The starting design is a 65-residue minibinder whose two helices lie across the beta strands of its target, a nuclear transport factor 2 family protein from the Terrabacteria group.

Target: MKLEVMYHCGNAPKMERVIDLTIALSKKDIDTVKTHVREDFTWKIVGENHVVKLEQLSQTLTTKPQILELIVKNALSHGKGAMCEGIMTFNNGLTYEFCNIVQFVNTAKDALIKEAHTYFIKT

Starting design: MYKEDLRRYKFALKLYRDLYRDYVAEGKKNGKNSPKYKQAKRILKKMGRALRAQKKYLKKLKKAS

A model of the two together, with the target as the first chain:
Amino acid sequence: MKLEVMYHCGNAPKMERVIDLTIALSKKDIDTVKTHVREDFTWKIVGENHVVKLEQLSQTLTTKPQILELIVKNALSHGKGAMCEGIMTFNNGLTYEFCNIVQFVNTAKDALIKEAHTYFIKT
Amino acid sequence: MYKEDLRRYKFALKLYRDLYRDYVAEGKKNGKNSPKYKQAKRILKKMGRALRAQKKYLKKLKKAS
């Protein structure tokens, strides 16, 4: 997977966390996902009729098309929330804008991610 | 699935409003030529598009319930 991160977080740990989770999901790197999330973590792609639990993540990601290129353009955070946005190119050549939103369990610097959801925007 | 998607939408909308307030404050403190201000403007535009799309999707789900 070709990776470009256009945003430098500096002293912004929650922005780094949403970026790192986005990269791990795009690589199908489940071990790294597990380091960021709570055991009861859930993931939802808006428009799909299911919620992905952590124990289902491996099987679910196997069914997803391969991402050839990931560009993370921007990230922001506030309180228990963070988001990033960018562009994904899939192995069928299609490109989508995306927005990933995460909810942390609390406002602590080292809080785990409770849930995430993804928006895809056709380009 | 309506309740789950609505809960996620409400969280995202609150986050958007909080980020929008932070963006306005950045402009007041450091001016509209601030790199942080310009970056926040771009991301809030994209987030707004995503939230509008999710709102339309939620209306569709509500009809099915």
């Amino acid at each position: 997977m070709k990776l470009e991160v256009m945003y430098h977080c500096g002293n912004a740990p929650k922005m780094e966390r949403v970026i790192d989770l986005t990269i791990a999901l795009s690589k199908k790197d489940i071990d790294t996902v597990k380091t960021h999330v709570r055991e009861d973590f859930t993931w939802k792609i808006v428009g799909e009729n299911h919620v992905v639990k952590l124990e289902q993540l491996s099987q679910t990601l196997t069914t997803k098309p391969q991402i050839l290129e990931l560009i993370v353009k921007n990230a922001l955070s506030h309180g228990k929330g963070a988001m990033c946005e960018g562009i994904m190119t899939f192995n069928n050549g299609l490109t989508y804008e995306f927005c990933n939103i995460v909810q942390f369990v609390n406002t602590a610097k080292d809080a785990l991610i409770k849930e995430a959801h993804t928006y895809f925007i056709k380009t | 699935m309506y309740k789950e998607d609505l809960r996620r939408y409400k969280f995202a909308l609150k986050l958007y409003r909080d980020l929008y307030r932070d963006y306005v404050a950045e402009g007041k403190k450091n001016g509209k030529n601030s790199p942080k201000y310009k970056q926040a403007k771009r991301i809030l535009k994209k987030m707004g598009r995503a939230l509008r799309a999710q709102k339309k999707y939620l209306k569709k789900l509500k009809k099915a319930s």

On the binder's first helix, Asp5 and Arg8 form salt bridges with the target's Lys44 and Glu115, while Phe11, Leu15 and Leu19 supply a greasy face. On the second, Ile43 and Met47 meet target Met83, and Lys46 and Arg49 pair with target Glu97.

Every structure and binding outcome here comes from computation, not experiment. Each mutant makes swaps in the parent, the best binder design so far.

## Position 54

Relative to the parent, glutamine 54 to methionine seems to leave predicted complex formation unaffected. Methionine still touches target Val46 but gives up the hydrogen bond to target Tyr119, suggesting that bond is dispensable here. The parent stays.

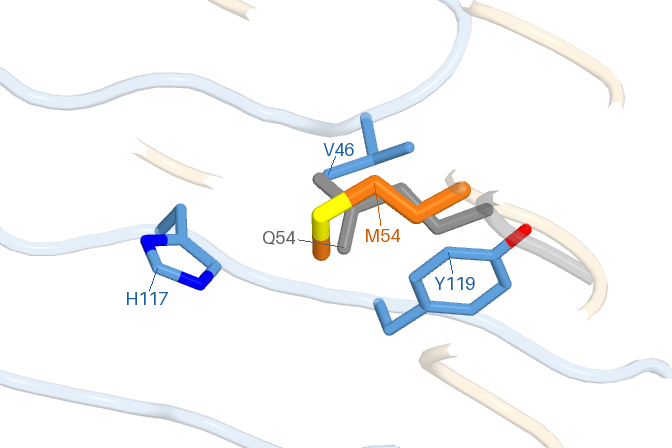
Glutamine 54 (old, gray) to methionine (new, orange), with target Val46, His117 and Tyr119 in blue. Only one of the repeated predictions is pictured each time, with dashes for its possible hydrogen bonds; the discussion ignores those that don't recur across predictions.

## Positions 18 and 43

Predicted binding verdict for aspartate 18 to asparagine with isoleucine 43 to tyrosine: much worse. Asn18 keeps its contact with target His78. Tyr43 hydrogen-bonds to the target's Asn74 but loses Ala75 and Met83, so its bulky ring may fit this patch poorly.

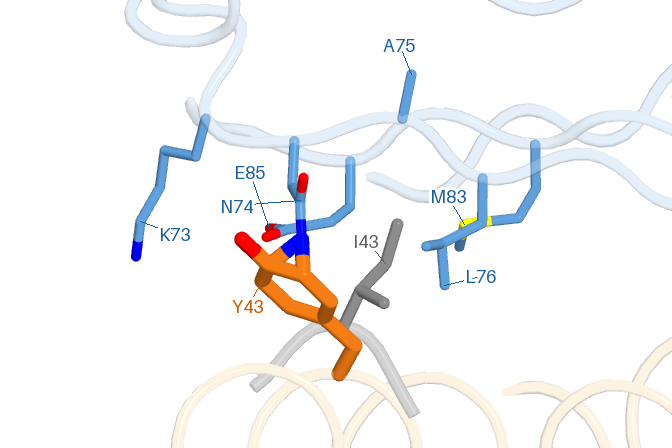
Isoleucine 43 to tyrosine, near target Asn74, Ala75 and Met83.

## Positions 38 and 43

With lysine 38 to glutamine and isoleucine 43 to methionine, modelled binding probably improves. Position 38 has no lasting target contact either way. Met43 keeps all of isoleucine's neighbors and adds target Cys84, perhaps because a flexible, unbranched chain molds better to the strands. Both swaps carry forward.

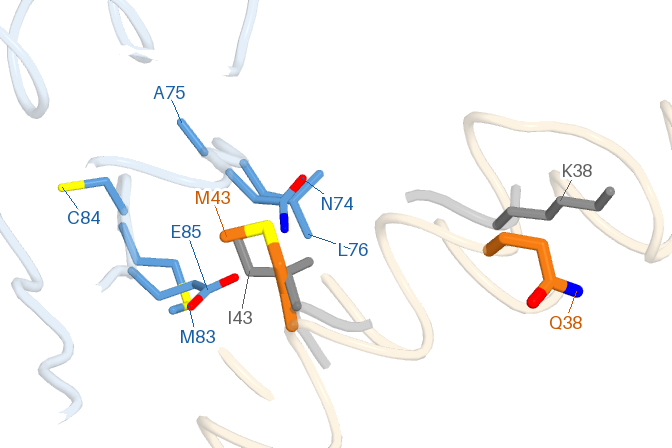
Isoleucine 43 to methionine and lysine 38 to glutamine, with target Met83 and Cys84.

## Positions 46, 50 and 54

Lysine 46 to asparagine, alanine 50 to leucine and glutamine 54 to valine seem to strongly disfavor the predicted complex. No reliable placement of the binder emerges. Removing the charge that paired with target Glu85 and Glu97 could be responsible, as could crowding target Tyr119 with leucine.

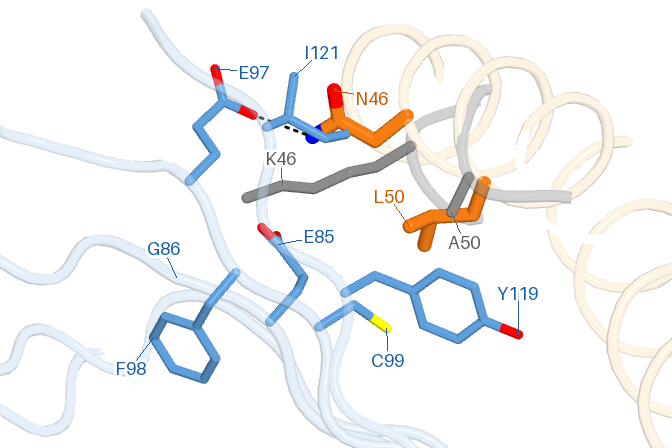
Lysine 46 to asparagine and alanine 50 to leucine, with target Glu85, Glu97 and Tyr119.

## Position 63

For lysine 63 to alanine, the computed binding verdict is steady. Neither side chain engages the target, and the parent stays.

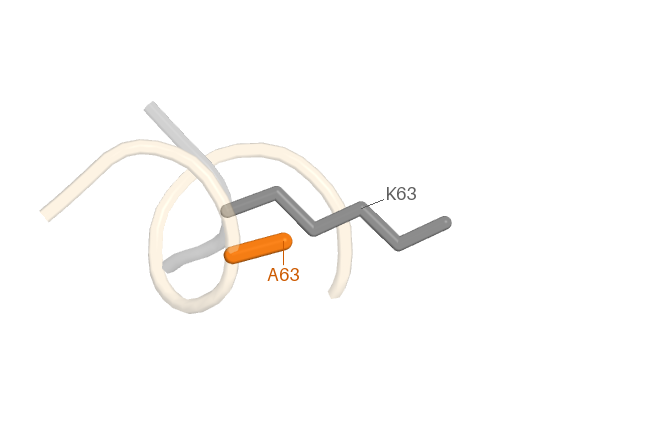
Lysine 63 to alanine, with no target residue close enough to draw.

## Positions 15, 40 and 43

With leucine 15 to methionine, alanine 40 to glutamine and methionine 43 to glutamine, binding is expected to deteriorate sharply. Met15 gains target Met83, and Gln40 finds no partner. Gln43 bonds to the target backbone at Ala75 but lets go of Met83, Cys84 and Glu85, suggesting that a polar amide is a poor substitute for a greasy tip.

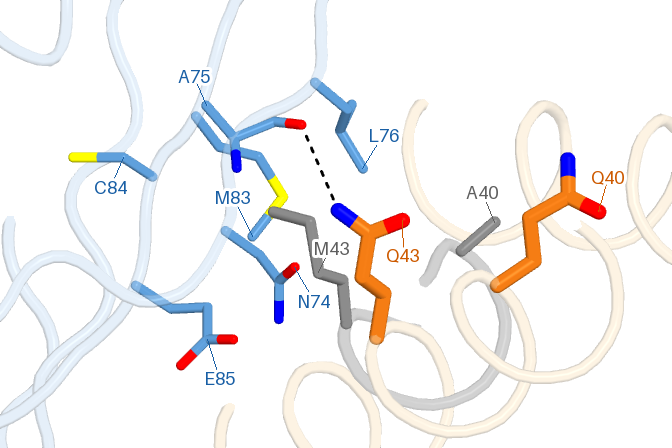
Methionine 43 and alanine 40 to glutamine, with target Ala75, Leu76 and Met83.

## Positions 22, 39 and 54

Against the parent, aspartate 22 to valine, glutamine 39 to tyrosine and glutamine 54 to methionine seem to heavily disfavor modelled complex formation. Val22 loses the hydrogen bond to target His78, and Tyr39 loses touch with target Tyr7. Met54 alone was neutral earlier, so suspicion falls on the other two.

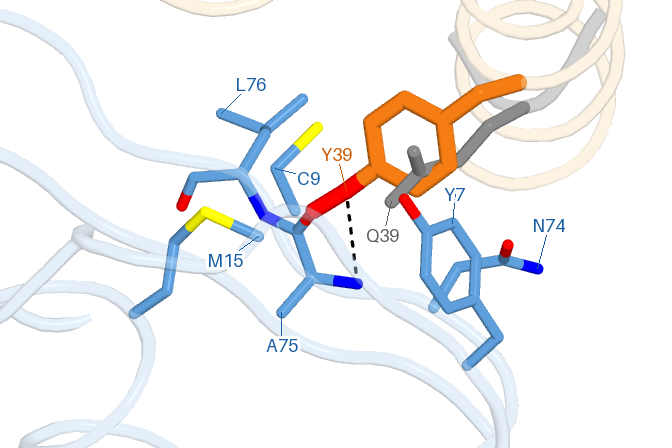
Glutamine 39 to tyrosine, near target Tyr7, Asn74 and Ala75.

## Positions 39, 43 and 46

Predicted verdict for glutamine 39 to asparagine, methionine 43 to leucine and lysine 46 to arginine: binding holds steady. Leu43 still covers target Met83, and Arg46 still bridges target Glu85 and Glu97. Similar chemistry appears to do a similar job, and the parent stays.

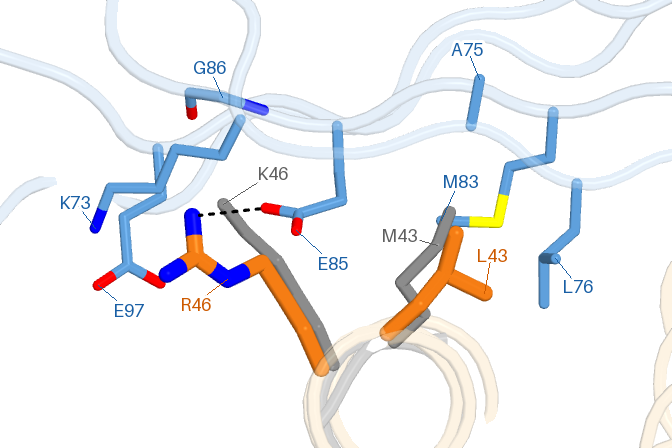
Lysine 46 to arginine and methionine 43 to leucine, with target Met83, Glu85 and Glu97.

## Positions 46, 49 and 57

With lysine 46 to phenylalanine, arginine 49 to isoleucine and tyrosine 57 to serine, computed binding probably deteriorates. Phe46 lies against target Glu85 and Glu97, but neither it nor Ile49 can form a salt bridge, which may leave those acids poorly compensated. Ser57 also loses target Gly47.

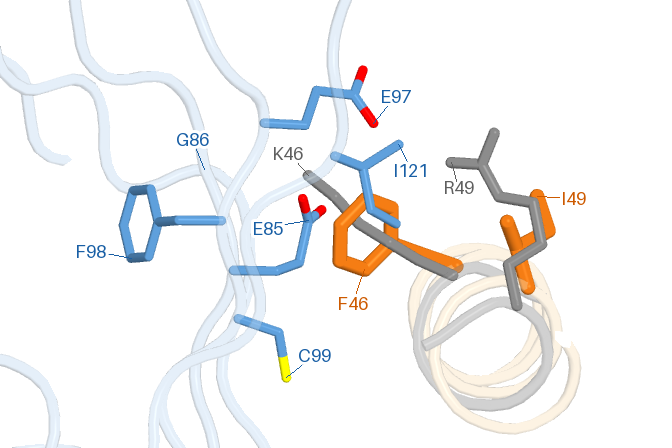
Lysine 46 to phenylalanine and arginine 49 to isoleucine, with target Glu85, Glu97 and Ile121.

## Positions 8 and 15

Arginine 8 to lysine with leucine 15 to alanine seems to strongly disfavor predicted complex formation. The binder's placement becomes uncertain. In the parent, Arg8 hydrogen-bonds to the target's Thr42 and Ala116 backbone, while Leu15 covers target Gly81 and Ala82. Lysine lacks arginine's forked head and alanine lacks leucine's bulk, so either could matter.

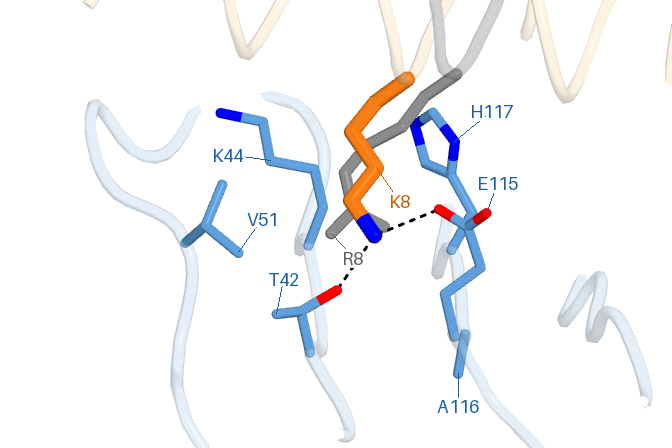
Arginine 8 to lysine, near target Thr42, Ala116 and His117.

## Position 5

For aspartate 5 to tyrosine, the modelled binding verdict is worse. Tyrosine rests against the target's Lys44 and Val51 and bonds to the backbone of Glu48 and His50. These additions apparently fail to repay the lost salt bridge with Lys44.

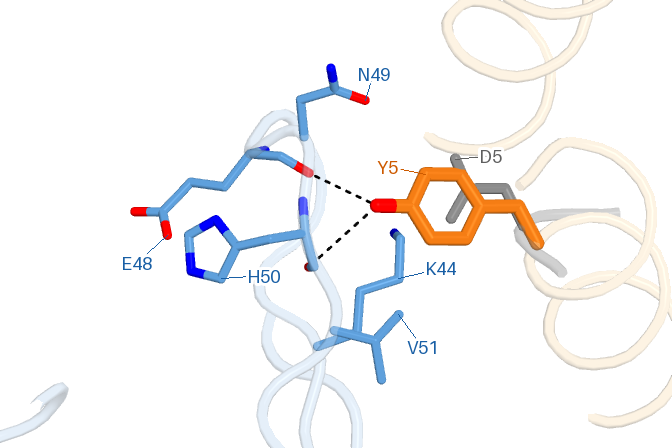
Aspartate 5 to tyrosine, near target Lys44, Glu48 and His50.

## Positions 1, 8 and 51

With methionine 1 to glutamine, arginine 8 to aspartate and leucine 51 to threonine, binding is predicted to deteriorate greatly. Asp8 bonds to target His117 but loses arginine's hydrogen bonds and puts negative charge near target Glu115, a likely repulsion. Gln1 loses target His50, and Thr51 a faint contact with target Tyr119.

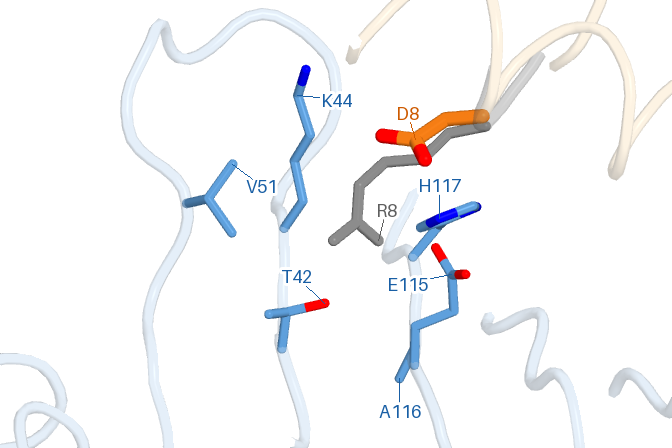
Arginine 8 to aspartate, near target Glu115 and His117.

## Positions 5, 53 and 57

Relative to the parent, aspartate 5 to glutamate, alanine 53 to glutamine and tyrosine 57 to leucine seem to favor the computed complex. Glu5 preserves the salt bridge with target Lys44, and Leu57 trades target Gly47 for Val46. Gln53 adds a hydrogen bond to the target backbone at Phe120, a plausible contributor. All three carry forward.

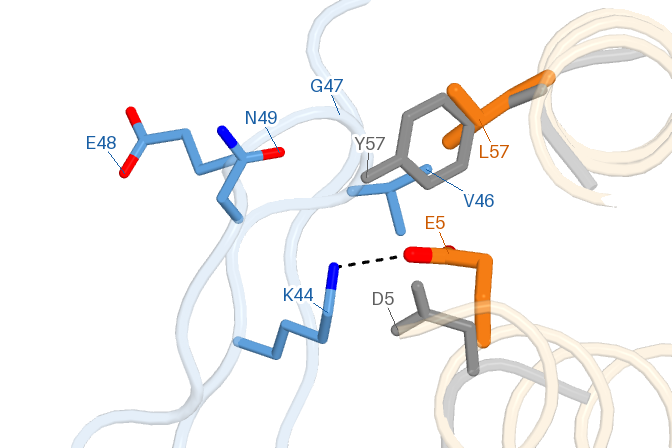
Tyrosine 57 to leucine and aspartate 5 to glutamate, with target Lys44, Val46 and Gly47.

## Positions 53 and 54

Predicted binding verdict for glutamine 53 to valine with glutamine 54 to leucine: much worse. Val53 touches target Tyr119 and Leu54 only grazes target Val46. Neither can replace the hydrogen bonds to target Phe120 and Tyr119, which may loosen this end of the helix.

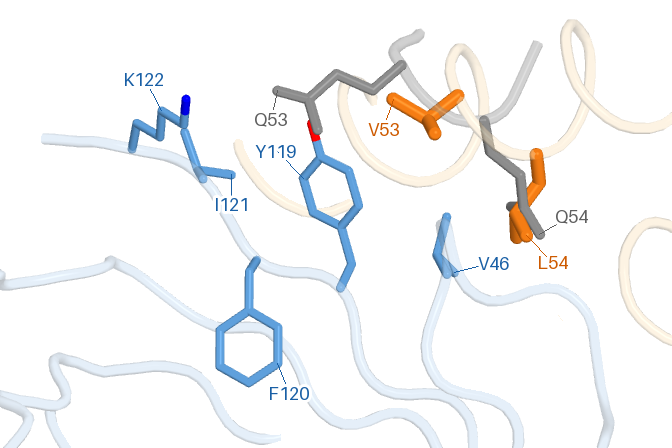
Glutamine 54 to leucine and glutamine 53 to valine, with target Val46, Tyr119 and Phe120.

## Positions 5, 46 and 54

With glutamate 5 to aspartate, lysine 46 to arginine and glutamine 54 to tyrosine, modelled binding probably deteriorates. The salt bridges survive, but Arg46 loses the bond to target Gly86 and sits near the target's positive Lys73. Tyr54 loses the bond to target Tyr119. Asp5 and Arg46 were tolerated before, so Tyr54 or the combination may be responsible.

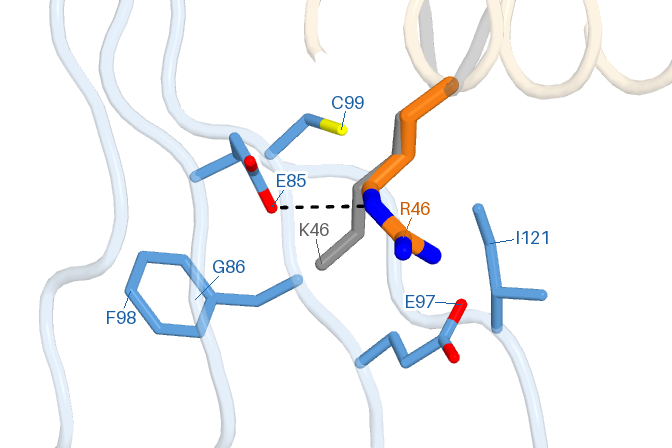
Lysine 46 to arginine, near target Glu85, Gly86 and Glu97.

## Position 49

Arginine 49 to leucine seems to leave predicted complex formation unaffected. Leucine merely brushes the target's Ile121, dropping a salt bridge to Glu97 and a bond to the Lys122 backbone. The binder's Lys46 still pairs with Glu97, perhaps making Arg49 redundant. The parent stays.

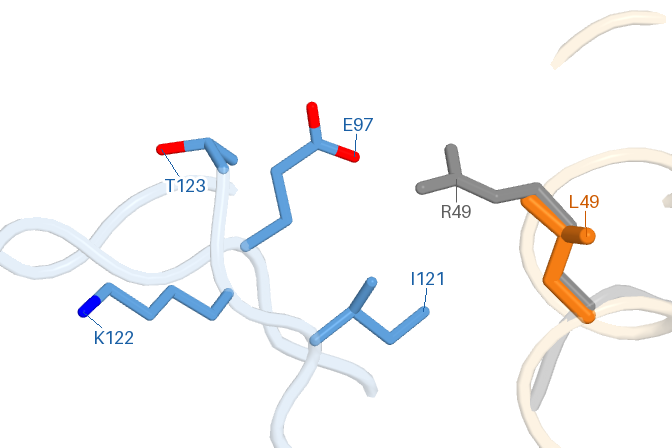
Arginine 49 to leucine, near target Glu97, Ile121 and Lys122.

## Positions 43 and 46

For methionine 43 to phenylalanine with lysine 46 to tyrosine, the computed binding verdict is worse. Both rings keep the old neighbors, adding target Cys99 and Phe98 respectively. The salt bridges from position 46 vanish, however, as does the bond from Gln53 to target Phe120. Extra packing apparently cannot make up the difference.

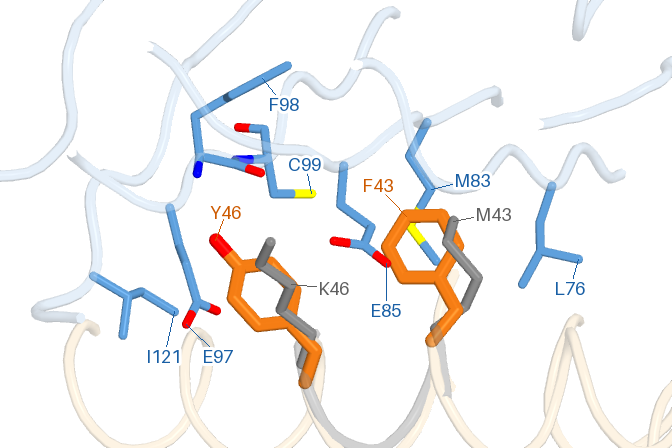
Methionine 43 to phenylalanine and lysine 46 to tyrosine, with target Glu85, Glu97 and Cys99.

## Position 57

With leucine 57 to tyrosine, binding is expected to improve. Leucine touched only target Val46. Tyrosine lies against the target's Lys44 and Gly47 and hydrogen-bonds to Lys44, Asn49 and the Glu48 backbone, so a hydroxyl-tipped ring seems to suit this polar loop. The swap is kept. It restores the starting residue, suggesting that the earlier gain came from Glu5, Gln53 or both.

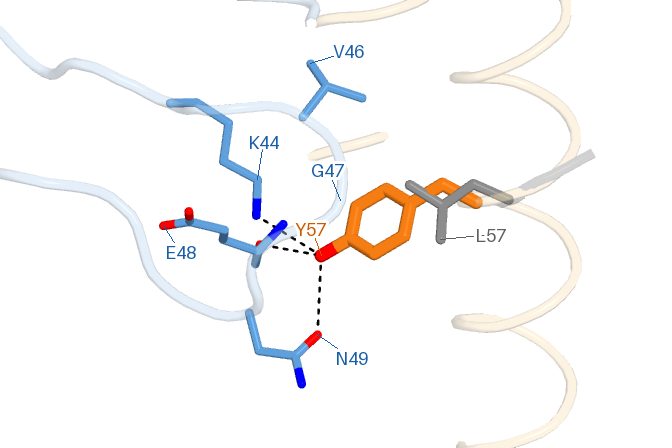
Leucine 57 to tyrosine, near target Lys44, Glu48 and Asn49.

## What this target wants

That last mutant is the best design overall, with predicted binding far better than the start and a confidently modelled interface. It differs from the start at Glu5, Gln38, Met43 and Gln53.

Final design: MYKEELRRYKFALKLYRDLYRDYVAEGKKNGKNSPKYQQAKRMLKKMGRALRQQKKYLKKLKKAS

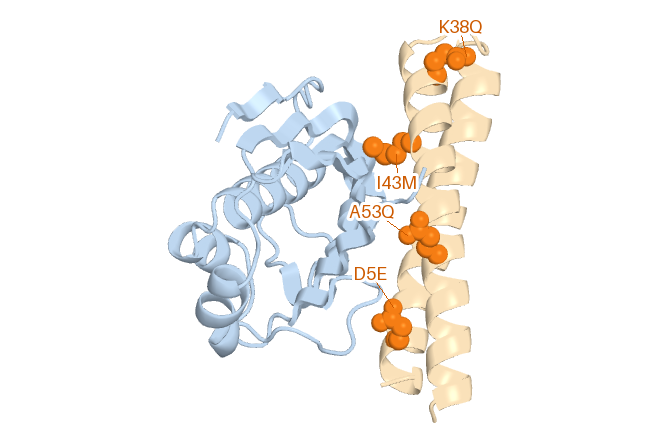
The final complex, target pale blue and binder pale orange, with side chains that differ from the start as orange spheres.

The predictions favor a greasy center flanked by matched charges. At binder position 43 they prefer methionine against target Met83, with leucine tolerated. Phe11, Leu15, Leu19 and Met47 complete that face, though none was tested alone. Around it, they favor an acid at position 5 for target Lys44, arginine at 8 near target His117, and a positive charge at 46 for target Glu85 and Glu97.

At the edges, they favor hydrogen bonds: Tyr57 to the target loop around Asn49 and, less certainly, Gln53 to the target backbone and Asp22 to target His78. Binder position 49 tolerates leucine, 54 methionine and 63 alanine.

The predictions argue against tyrosine at position 5. From combined swaps, where blame is harder to assign, they also discourage an acid at 8, uncharged residues at 46, polar or aromatic residues at 43, and making both 53 and 54 hydrophobic.